Interviewer: The target is a TonB C-terminal domain-containing protein from unclassified Bacteroidota.

Target sequence: MKYGLLFLFLMSFAVGQAQVNQQVRVDREASFPGGDEAMVAYIWQNLQPTEASKGNVIMGDIIVSVDILPDGRPENFVFLQKVGMGIDEQVQELLSKKTFVASIQNGIEVKMNIVLTIPIRARH

Starting minibinder: QKLSLRAYARVLAGMPDFSSLEIASFLMFYYYDEEPFPDEIIERNAKELVELVKEAKKLSEEEFDERFDKIAEKVLKEYEEAEAQ

Computed backbone of the complex, before any changes:
């Protein structure tokens, strides 16, 4: 009885400490270099008119899921929302040319899926 | 994640080909995430909105939002008055 209560206290403390040590820590999220502001600026400055977009004002958001590899290469683009008119394909190509900042988890660069929301404001 | 209004304004400020009406409309639409206000109302307020966009780099997030809220409040009041007539 006397040592049994002390043992239970010590075991409870040790279990609590072990659970804390097993948590995944995200040290850095994957992102476009310079962040979302730089991404939108890069895309807007490099979009070109298409035959389909002539005479139209496009106001909408592209929402795209992409995997960022440990070396920063983007892959596996899945469009959750498109704006059409040939713009989505340009955005994918522009993003594919960039080396992203990879995620770091527990001190190690890892693949991370991110969702990018890209406001598109195109004219003419 | 969505850009802050100030960050969005900084992107707008970097675009040489947008008119004052377009800059003002895009800023208001981004904030409200709805149909743009009537062009007449946007145009009446476009000078203030464009000046705010040009100053976005110099302002803190809080200062930008405070100035925007004052302009947006004026735009909303004008819209409500126009609808009442």
């Amino acid at each position: 009885m006397k040592y049994g209560l002390l043992f239970l206290f010590l075991m409870s403390f040790a279990v609590g400490q072990a659970q804390v040590n097993q948590q995944v820590r995200v040290d850095r999220e994957a992102s476009f270099p310079g962040g979302d502001e730089a991404m939108v600026a890069y895309i807007w400055q490099n979009l070109q008119p298409t035959e389909a977009s002539k005479g139209n004002v496009i106001m909408g958001d592209i929402i795209v899921s992409v995997d960022i590899l440990p070396d920063g290469r983007p892959e596996n683009f899945v469009f959750l929302q498109k704006v059409g008119m040939g713009i989505d394909e340009q955005v994918q190509e522009l993003l594919s040319k960039k080396t992203f900042v990879a995620s770091i988890q527990n001190g190690i660069e890892v693949k991370m899926n991110i969702v990018l929301t890209i406001p598109i404001r195109a004219r003419h | 994640q969505k850009l802050s209004l100030r960050a969005y304004a900084r992107v707008l400020a970097g675009m040489p080909d947008f008119s004052s009406l377009e800059i003002a409309s895009f800023l208001m639409f981004y904030y409200y995430d709805e149909e743009p206000f009537p062009d007449e109302i946007i145009e009446r307020n476009a000078k203030e909105l464009v000046e705010l966009v040009k100053e976005a780099k110099k302002l803190s997030e809080e200062e930008f939002d405070e100035r925007f809220d004052k302009i947006a409040e004026k735009v909303l009041k004008e819209y409500e008055e126009a609808e009442a007539q």

Designer: All structures and outcomes here are computed, and none has been checked by experiment.

Interviewer: The first round is A7G. In the binder's first helix, A7 rests against the target's E37. What happens?

Designer: The edit is predicted to stabilize the complex, so it becomes the baseline. G7 only grazes E37, and the binder's E22 and F26 lose some packing on the target. These contacts don't explain the gain.

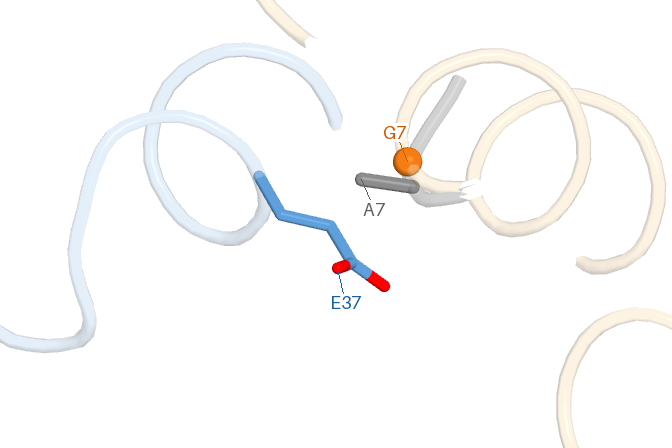
A7G beside the target's E37, with the old side chain in gray, the new one in orange and target residues in blue. Each close-up shows one of several predicted models, with close polar atoms joined by dashes; the text goes by what most predictions agree on, which may be fewer bonds.

Interviewer: Next is Q1R/F29Y. At the binder's N-terminus, Q1 brushes the target's D36, V115 and T117. In the second helix, F29 lies against the target's I58 and R121.

Designer: The pair is predicted to strengthen binding, and both edits carry forward. R1 forms a salt bridge with the target's D36, hydrogen bonds to the backbone of its A30, and pairs backbone to backbone with V115 and T117. Y29 settles on the target's M59. A positive charge beside D36 plausibly anchors the terminus, though this round can't divide the credit.

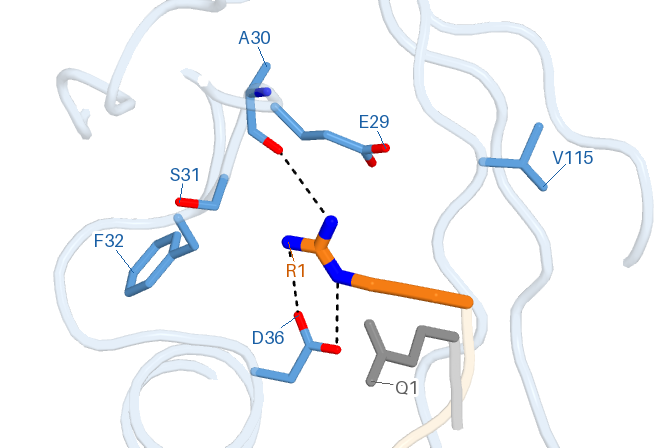
Q1R among the target's A30, S31, F32, D36 and V115.

Interviewer: What about F18Y? F18 sits in the loop after the first helix, touching the target's W44, R121 and A122.

Designer: It is predicted to weaken binding, and F18 stays. The tyrosine leaves those partners for the target's R123, while R1 loses its bonds to A30 and T117. The added hydroxyl may be a poor fit for the spot beside W44.

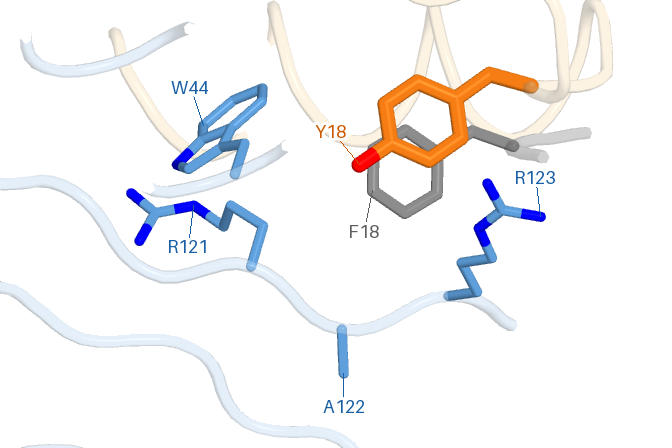
F18Y with the target's W44, R121, A122 and R123.

Interviewer: Then R1Y, replacing the arginine that engages the target's D36, A30, V115 and T117.

Designer: The predicted complex is much less stable, so R1 remains. Tyrosine still leans on D36, but the salt bridge and the hydrogen bonds disappear. Bulk alone apparently can't replace the charge.

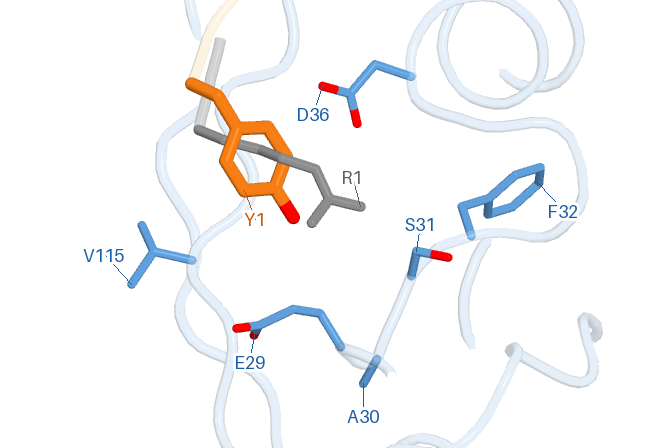
R1Y near the target's A30, S31, F32, D36 and V115.

Interviewer: Now Y8L/E22R/Y29L. In the first helix, Y8 lies against the target's W44, P119 and R121, hydrogen bonding to that arginine. In the second, E22 forms a salt bridge with the target's R123, and Y29 touches M59.

Designer: Together they are predicted to destabilize the complex, and the baseline stands. The binder docks differently, with L8 on the target's E37 and V40, R22 on W44, and L29 on M59 and R121. Losing the ring at position 8 or reversing the charge facing R123 could each upset the original pose.

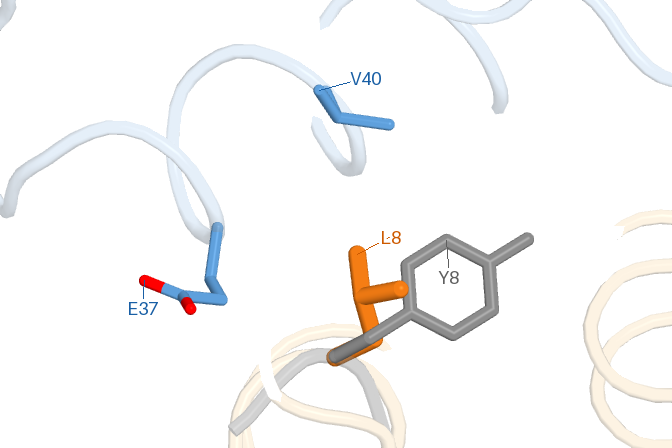
Y8L with the target's E37 and V40, the old binder laid onto the new pose.

Interviewer: How does F26E fare? F26, in the second helix, covers the target's V57, M59 and R121.

Designer: Predicted binding weakens sharply, so F26 is kept. The glutamate makes salt bridges with the target's R121 and R123 but abandons V57 and M59, and the binder's D17 loses its backbone hydrogen bond to R123. Exposed charge pairs probably can't repay the loss of that hydrophobic packing.

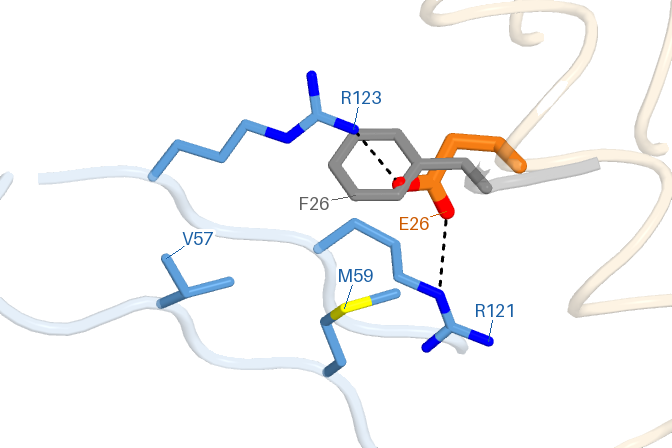
F26E with the target's V57, M59, R121 and R123.

Interviewer: The next round is G7Y/F18K. G7 hardly reaches the target's E37, while F18 contacts W44, R121 and A122.

Designer: These are predicted to destabilize the complex severely, and neither is adopted. No reliable pose emerges, so I can't describe new contacts. Tyrosine may crowd the space glycine leaves, and lysine would put a positive charge near the target's arginines.

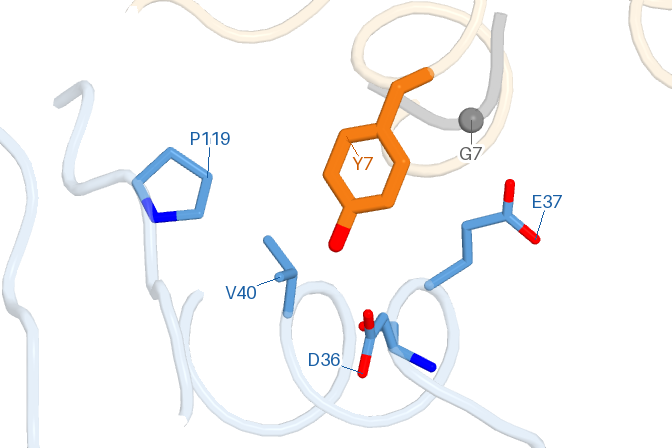
G7Y with the target's D36, E37, V40 and P119.

Interviewer: And E22Q by itself, at the binder's salt bridge to the target's R123?

Designer: Binding is predicted to weaken, leaving E22 in place. Glutamine barely reaches R123, and the binder's Y8 and F18 both slip off R121. Because the two side chains are so similar in shape, the negative charge is probably what matters.

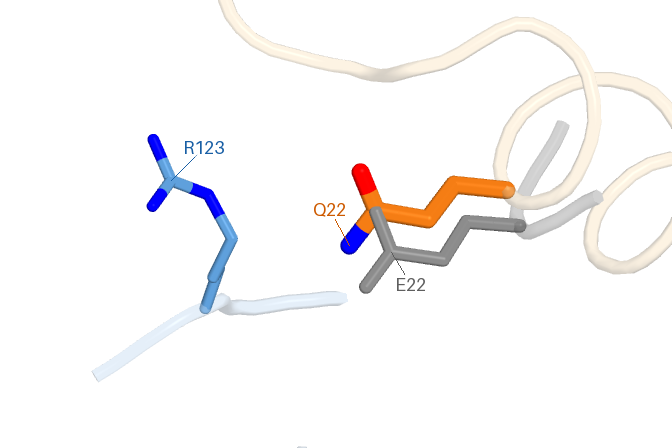
E22Q beside the target's R123.

Interviewer: Take K2H/Y8K/D17Y. Near the N-terminus, K2 touches the target's T117. Y8 contacts W44, P119 and R121, and the loop residue D17 has a backbone hydrogen bond with R123.

Designer: The set is predicted to destabilize the complex and is dropped. H2 still touches T117, and Y17 keeps the backbone bond while adding packing on R123. K8, however, retains only P119, and R1 loses its backbone pairing with the target. I suspect the missing ring at position 8, but the edits can't be separated.

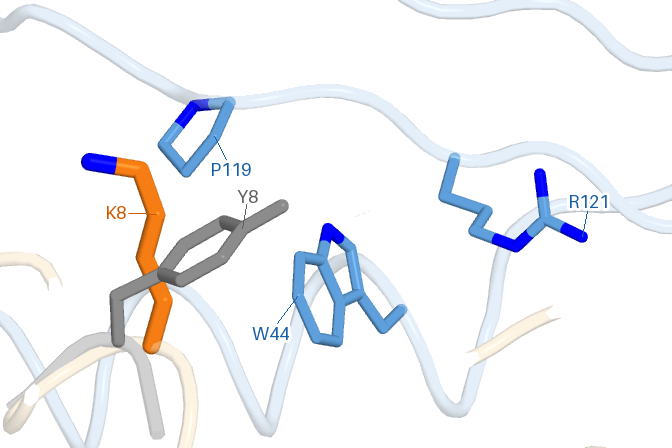
Y8K with the target's W44, P119 and R121.

Interviewer: What does V11I do? V11, in the first helix, nestles among the target's E37, V40, A41 and W44.

Designer: It is predicted to weaken binding greatly, so valine stays. Isoleucine touches the same residues, yet the binder's F18 comes off W44 and K2 comes off T117. The site seems so snug that an extra methylene disturbs the packing around it.

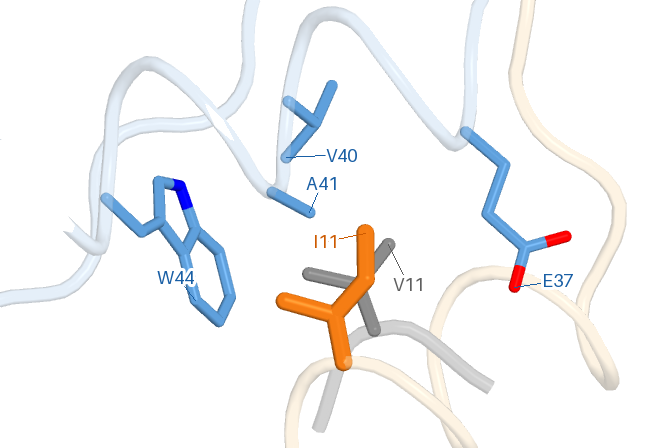
V11I among the target's E37, V40, A41 and W44.

Interviewer: Then R10Q/E22A. In the first helix, R10 forms a salt bridge with the target's E37, as E22 does with R123.

Designer: A large loss of stability is predicted, and the baseline is unchanged. The binder has no dependable pose. Removing both charge pairs may leave too little to orient its helices, though R10's own share is unknown.

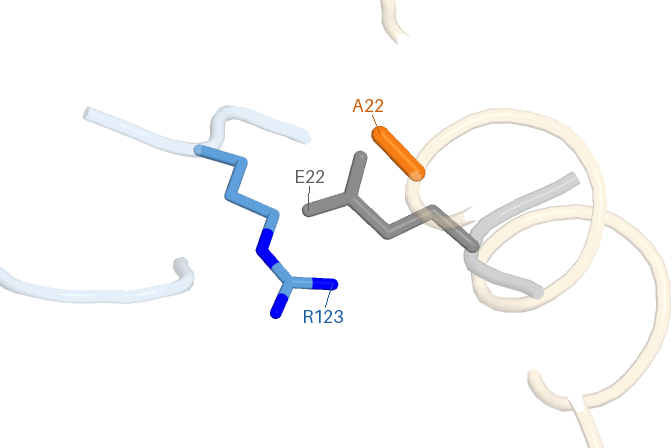
E22A beside the target's R123.

Interviewer: What about R1Q/E22S? R1 holds the target's D36 and nearby backbone, and E22 pairs with R123.

Designer: This combination is predicted to weaken binding substantially and is set aside. Q1 merely skims T117, S22 hardly meets R123, and the binder's F18 loses R121 and A122. Neutral polar side chains seem unable to stand in for these charged anchors.

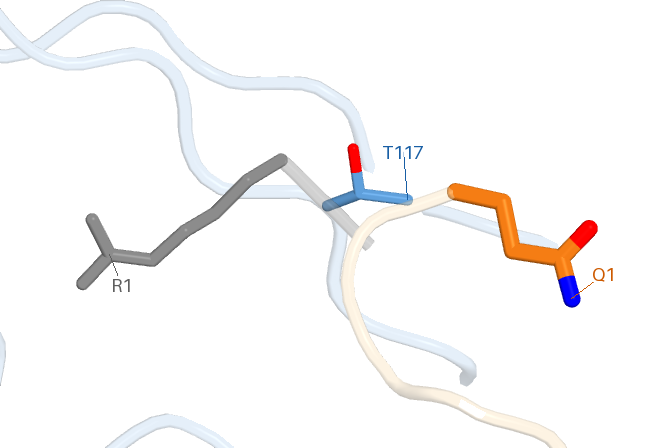
R1Q near the target's T117, the old binder laid onto the new pose.

Interviewer: Next comes Y8F. The tyrosine lies against the target's W44, P119 and R121, with a hydrogen bond to R121.

Designer: Phenylalanine is predicted to stabilize the complex and joins the baseline. The hydrogen bond goes, as does F18's contact with R121, but F8 keeps the same packing partners. The ring is likely the useful part, and a partly buried hydroxyl may cost more to strip of water than its bond returns.

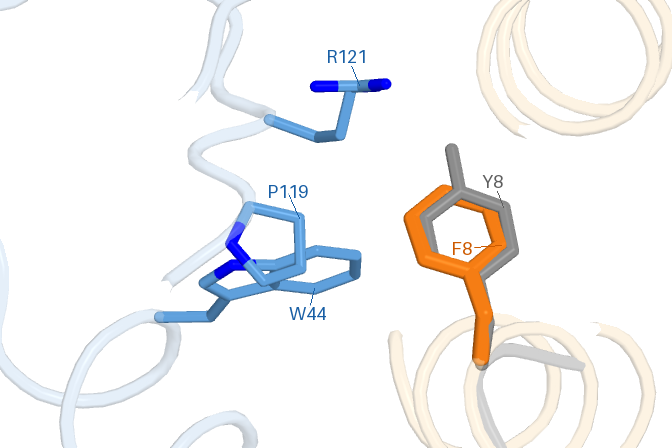
Y8F with the target's W44, P119 and R121.

Interviewer: Now K2I/F26V, where K2 touches the target's T117 and F26 spans V57, M59 and R121.

Designer: The prediction is for weaker binding, so both are discarded. The pose shifts, with I2 on the target's D36, T117 and P119, and V26 on W44 and R121. The binder's S25 and D33 find polar contacts with R123 and R121 respectively, but R1 loses its salt bridge to D36. Valine may be too short to hold the second helix in position.

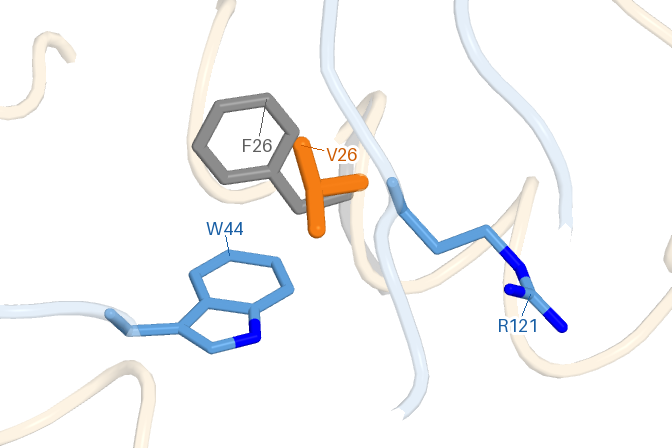
F26V with the target's W44 and R121, the old binder laid onto the new pose.

Interviewer: And F26Y/Y30F? F26 has those same partners, and Y30, further along the second helix, rests on the target's P119.

Designer: They are predicted to destabilize the complex heavily, and neither survives. F30 stays on P119. Y26 leaves V57, adds A122 and R123, and hydrogen bonds to R123's backbone. The binder's K2 and D39 gain salt bridges with the target's D61 and R123 respectively, while R1 loses D36. The new polar contacts may pull the binder out of alignment, though either edit could be responsible.

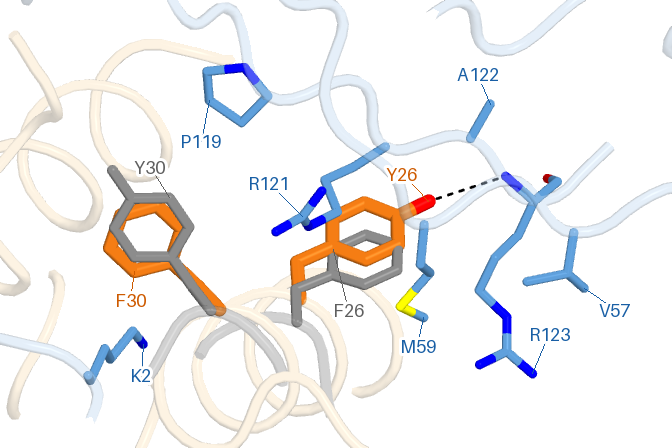
F26Y/Y30F with the target's V57, M59, P119, R121, A122 and R123.

Interviewer: What happens with R1Q alone? In this baseline, R1 has its salt bridge to the target's D36 and backbone bonds to V115 and T117.

Designer: Predicted binding weakens, and R1 is retained. Glutamine makes only glancing contact with those residues, and the binder's D17 loses its bond to R123. This isolates the arginine's value: as the tyrosine result also suggests, its charge probably holds the terminus where the backbones can pair.

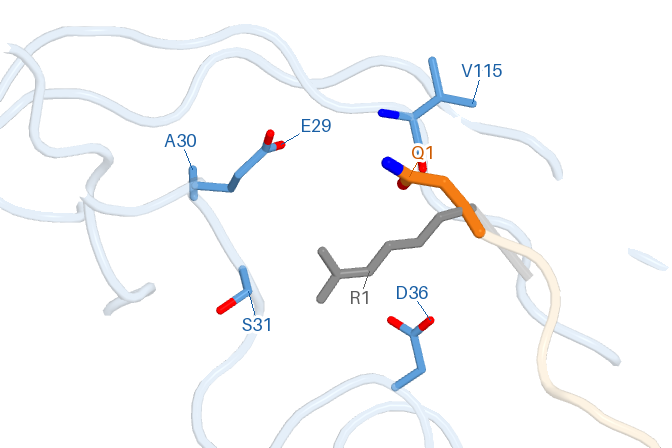
R1Q near the target's A30, S31, D36 and V115.

Interviewer: Then F26V/D69E. F26 covers the target's V57, M59 and R121, whereas D69, in the fourth helix, has no lasting contact with the target.

Designer: The complex is predicted to be far less stable, so the baseline holds. V26 reaches only R121, and the binder's R1 and K2 both lose contacts with T117. E69 remains off the interface. The smaller side chain at position 26 is the likelier cause, although an indirect effect of D69E is possible.

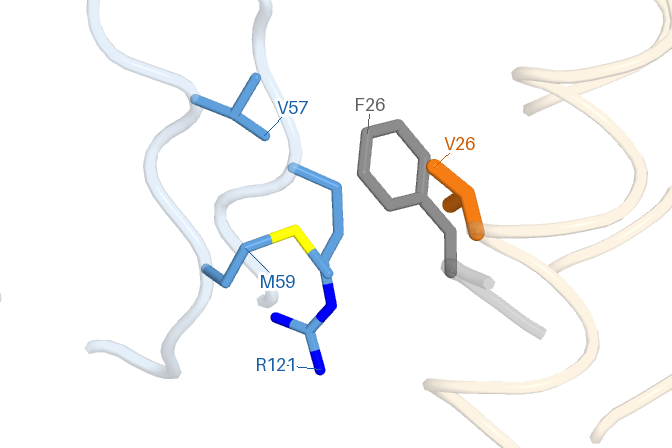
F26V with the target's V57, M59 and R121.

Interviewer: How about L5P/Y29V/F68L? Y29 touches the target's M59. Neither L5 in the first helix nor F68 in the fourth contacts the target consistently.

Designer: The trio is predicted to strengthen binding and becomes the baseline. V29 keeps M59, which the binder's loop residue P36 now touches too, while P5 and L68 stay off the interface. A smaller residue at position 29 might let that loop approach, and proline often suits the start of a helix, but no single edit can claim the gain.

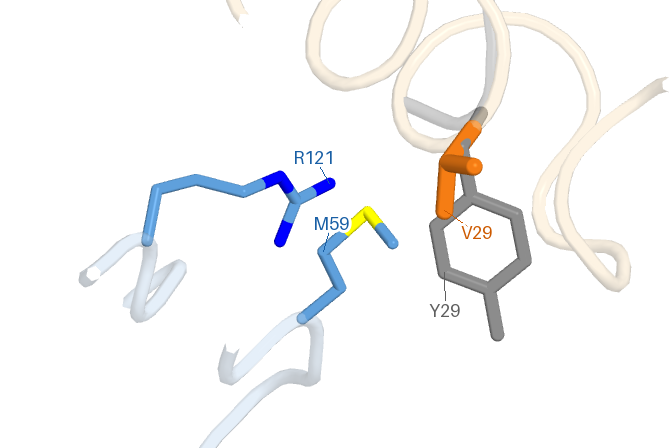
Y29V with the target's M59 and R121.

Interviewer: And L3I? L3, in the N-terminal loop, lies against the target's D36, E37 and V40.

Designer: Predicted binding is essentially unchanged, so L3 stays. Isoleucine keeps those contacts and adds the target's P119, suggesting this site accepts either branched shape.

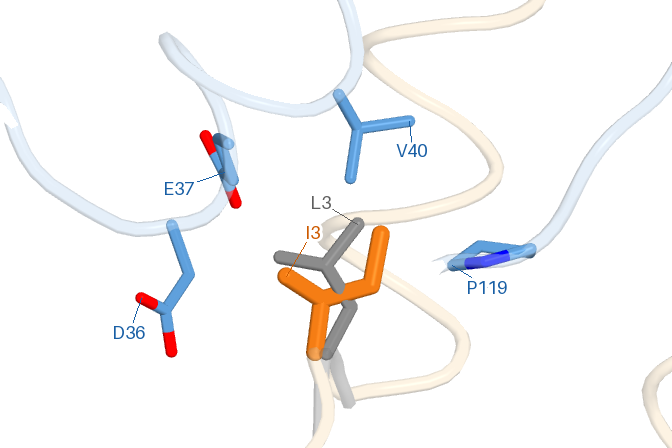
L3I with the target's D36, E37, V40 and P119.

Interviewer: Which design comes out best overall?

Designer: The one carrying Q1R/L5P/A7G/Y8F/F29V/F68L. It is predicted to bind far more strongly than the starting design, with a confidently modelled interface.

Final sequence: RKLSPRGFARVLAGMPDFSSLEIASFLMVYYYDEEPFPDEIIERNAKELVELVKEAKKLSEEEFDERLDKIAEKVLKEYEEAEAQ

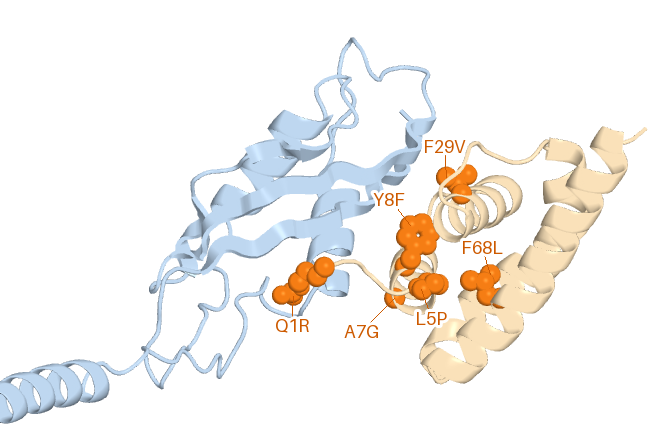
The final complex, with the target in pale blue, the binder in pale orange and side chains that differ from the start as orange spheres.

Interviewer: So what does this target want from a binder?

Designer: The predictions favor a closely fitted hydrophobic center. That means phenylalanines at binder positions 8 and 18 around the target's W44, another at 26 across V57, M59 and R121, and valine at 11 against V40, A41 and W44. Position 3 takes leucine or isoleucine, glycine is preferred to alanine at 7, and valine suffices at 29 beside M59.

Around that center, they favor complementary charges: arginine at position 1 for the target's D36 and glutamate at 22 for R123. The binder's R10 also pairs with E37, though it is never changed alone.

They disfavor neutralizing positions 1 or 22, enlarging 11, adding a hydroxyl at 8 or 18, and trading the ring at 26 for an acid or, probably, a small side chain. New salt bridges and hydrogen bonds offer little predicted benefit when they come at the expense of this packing or the N-terminal anchor.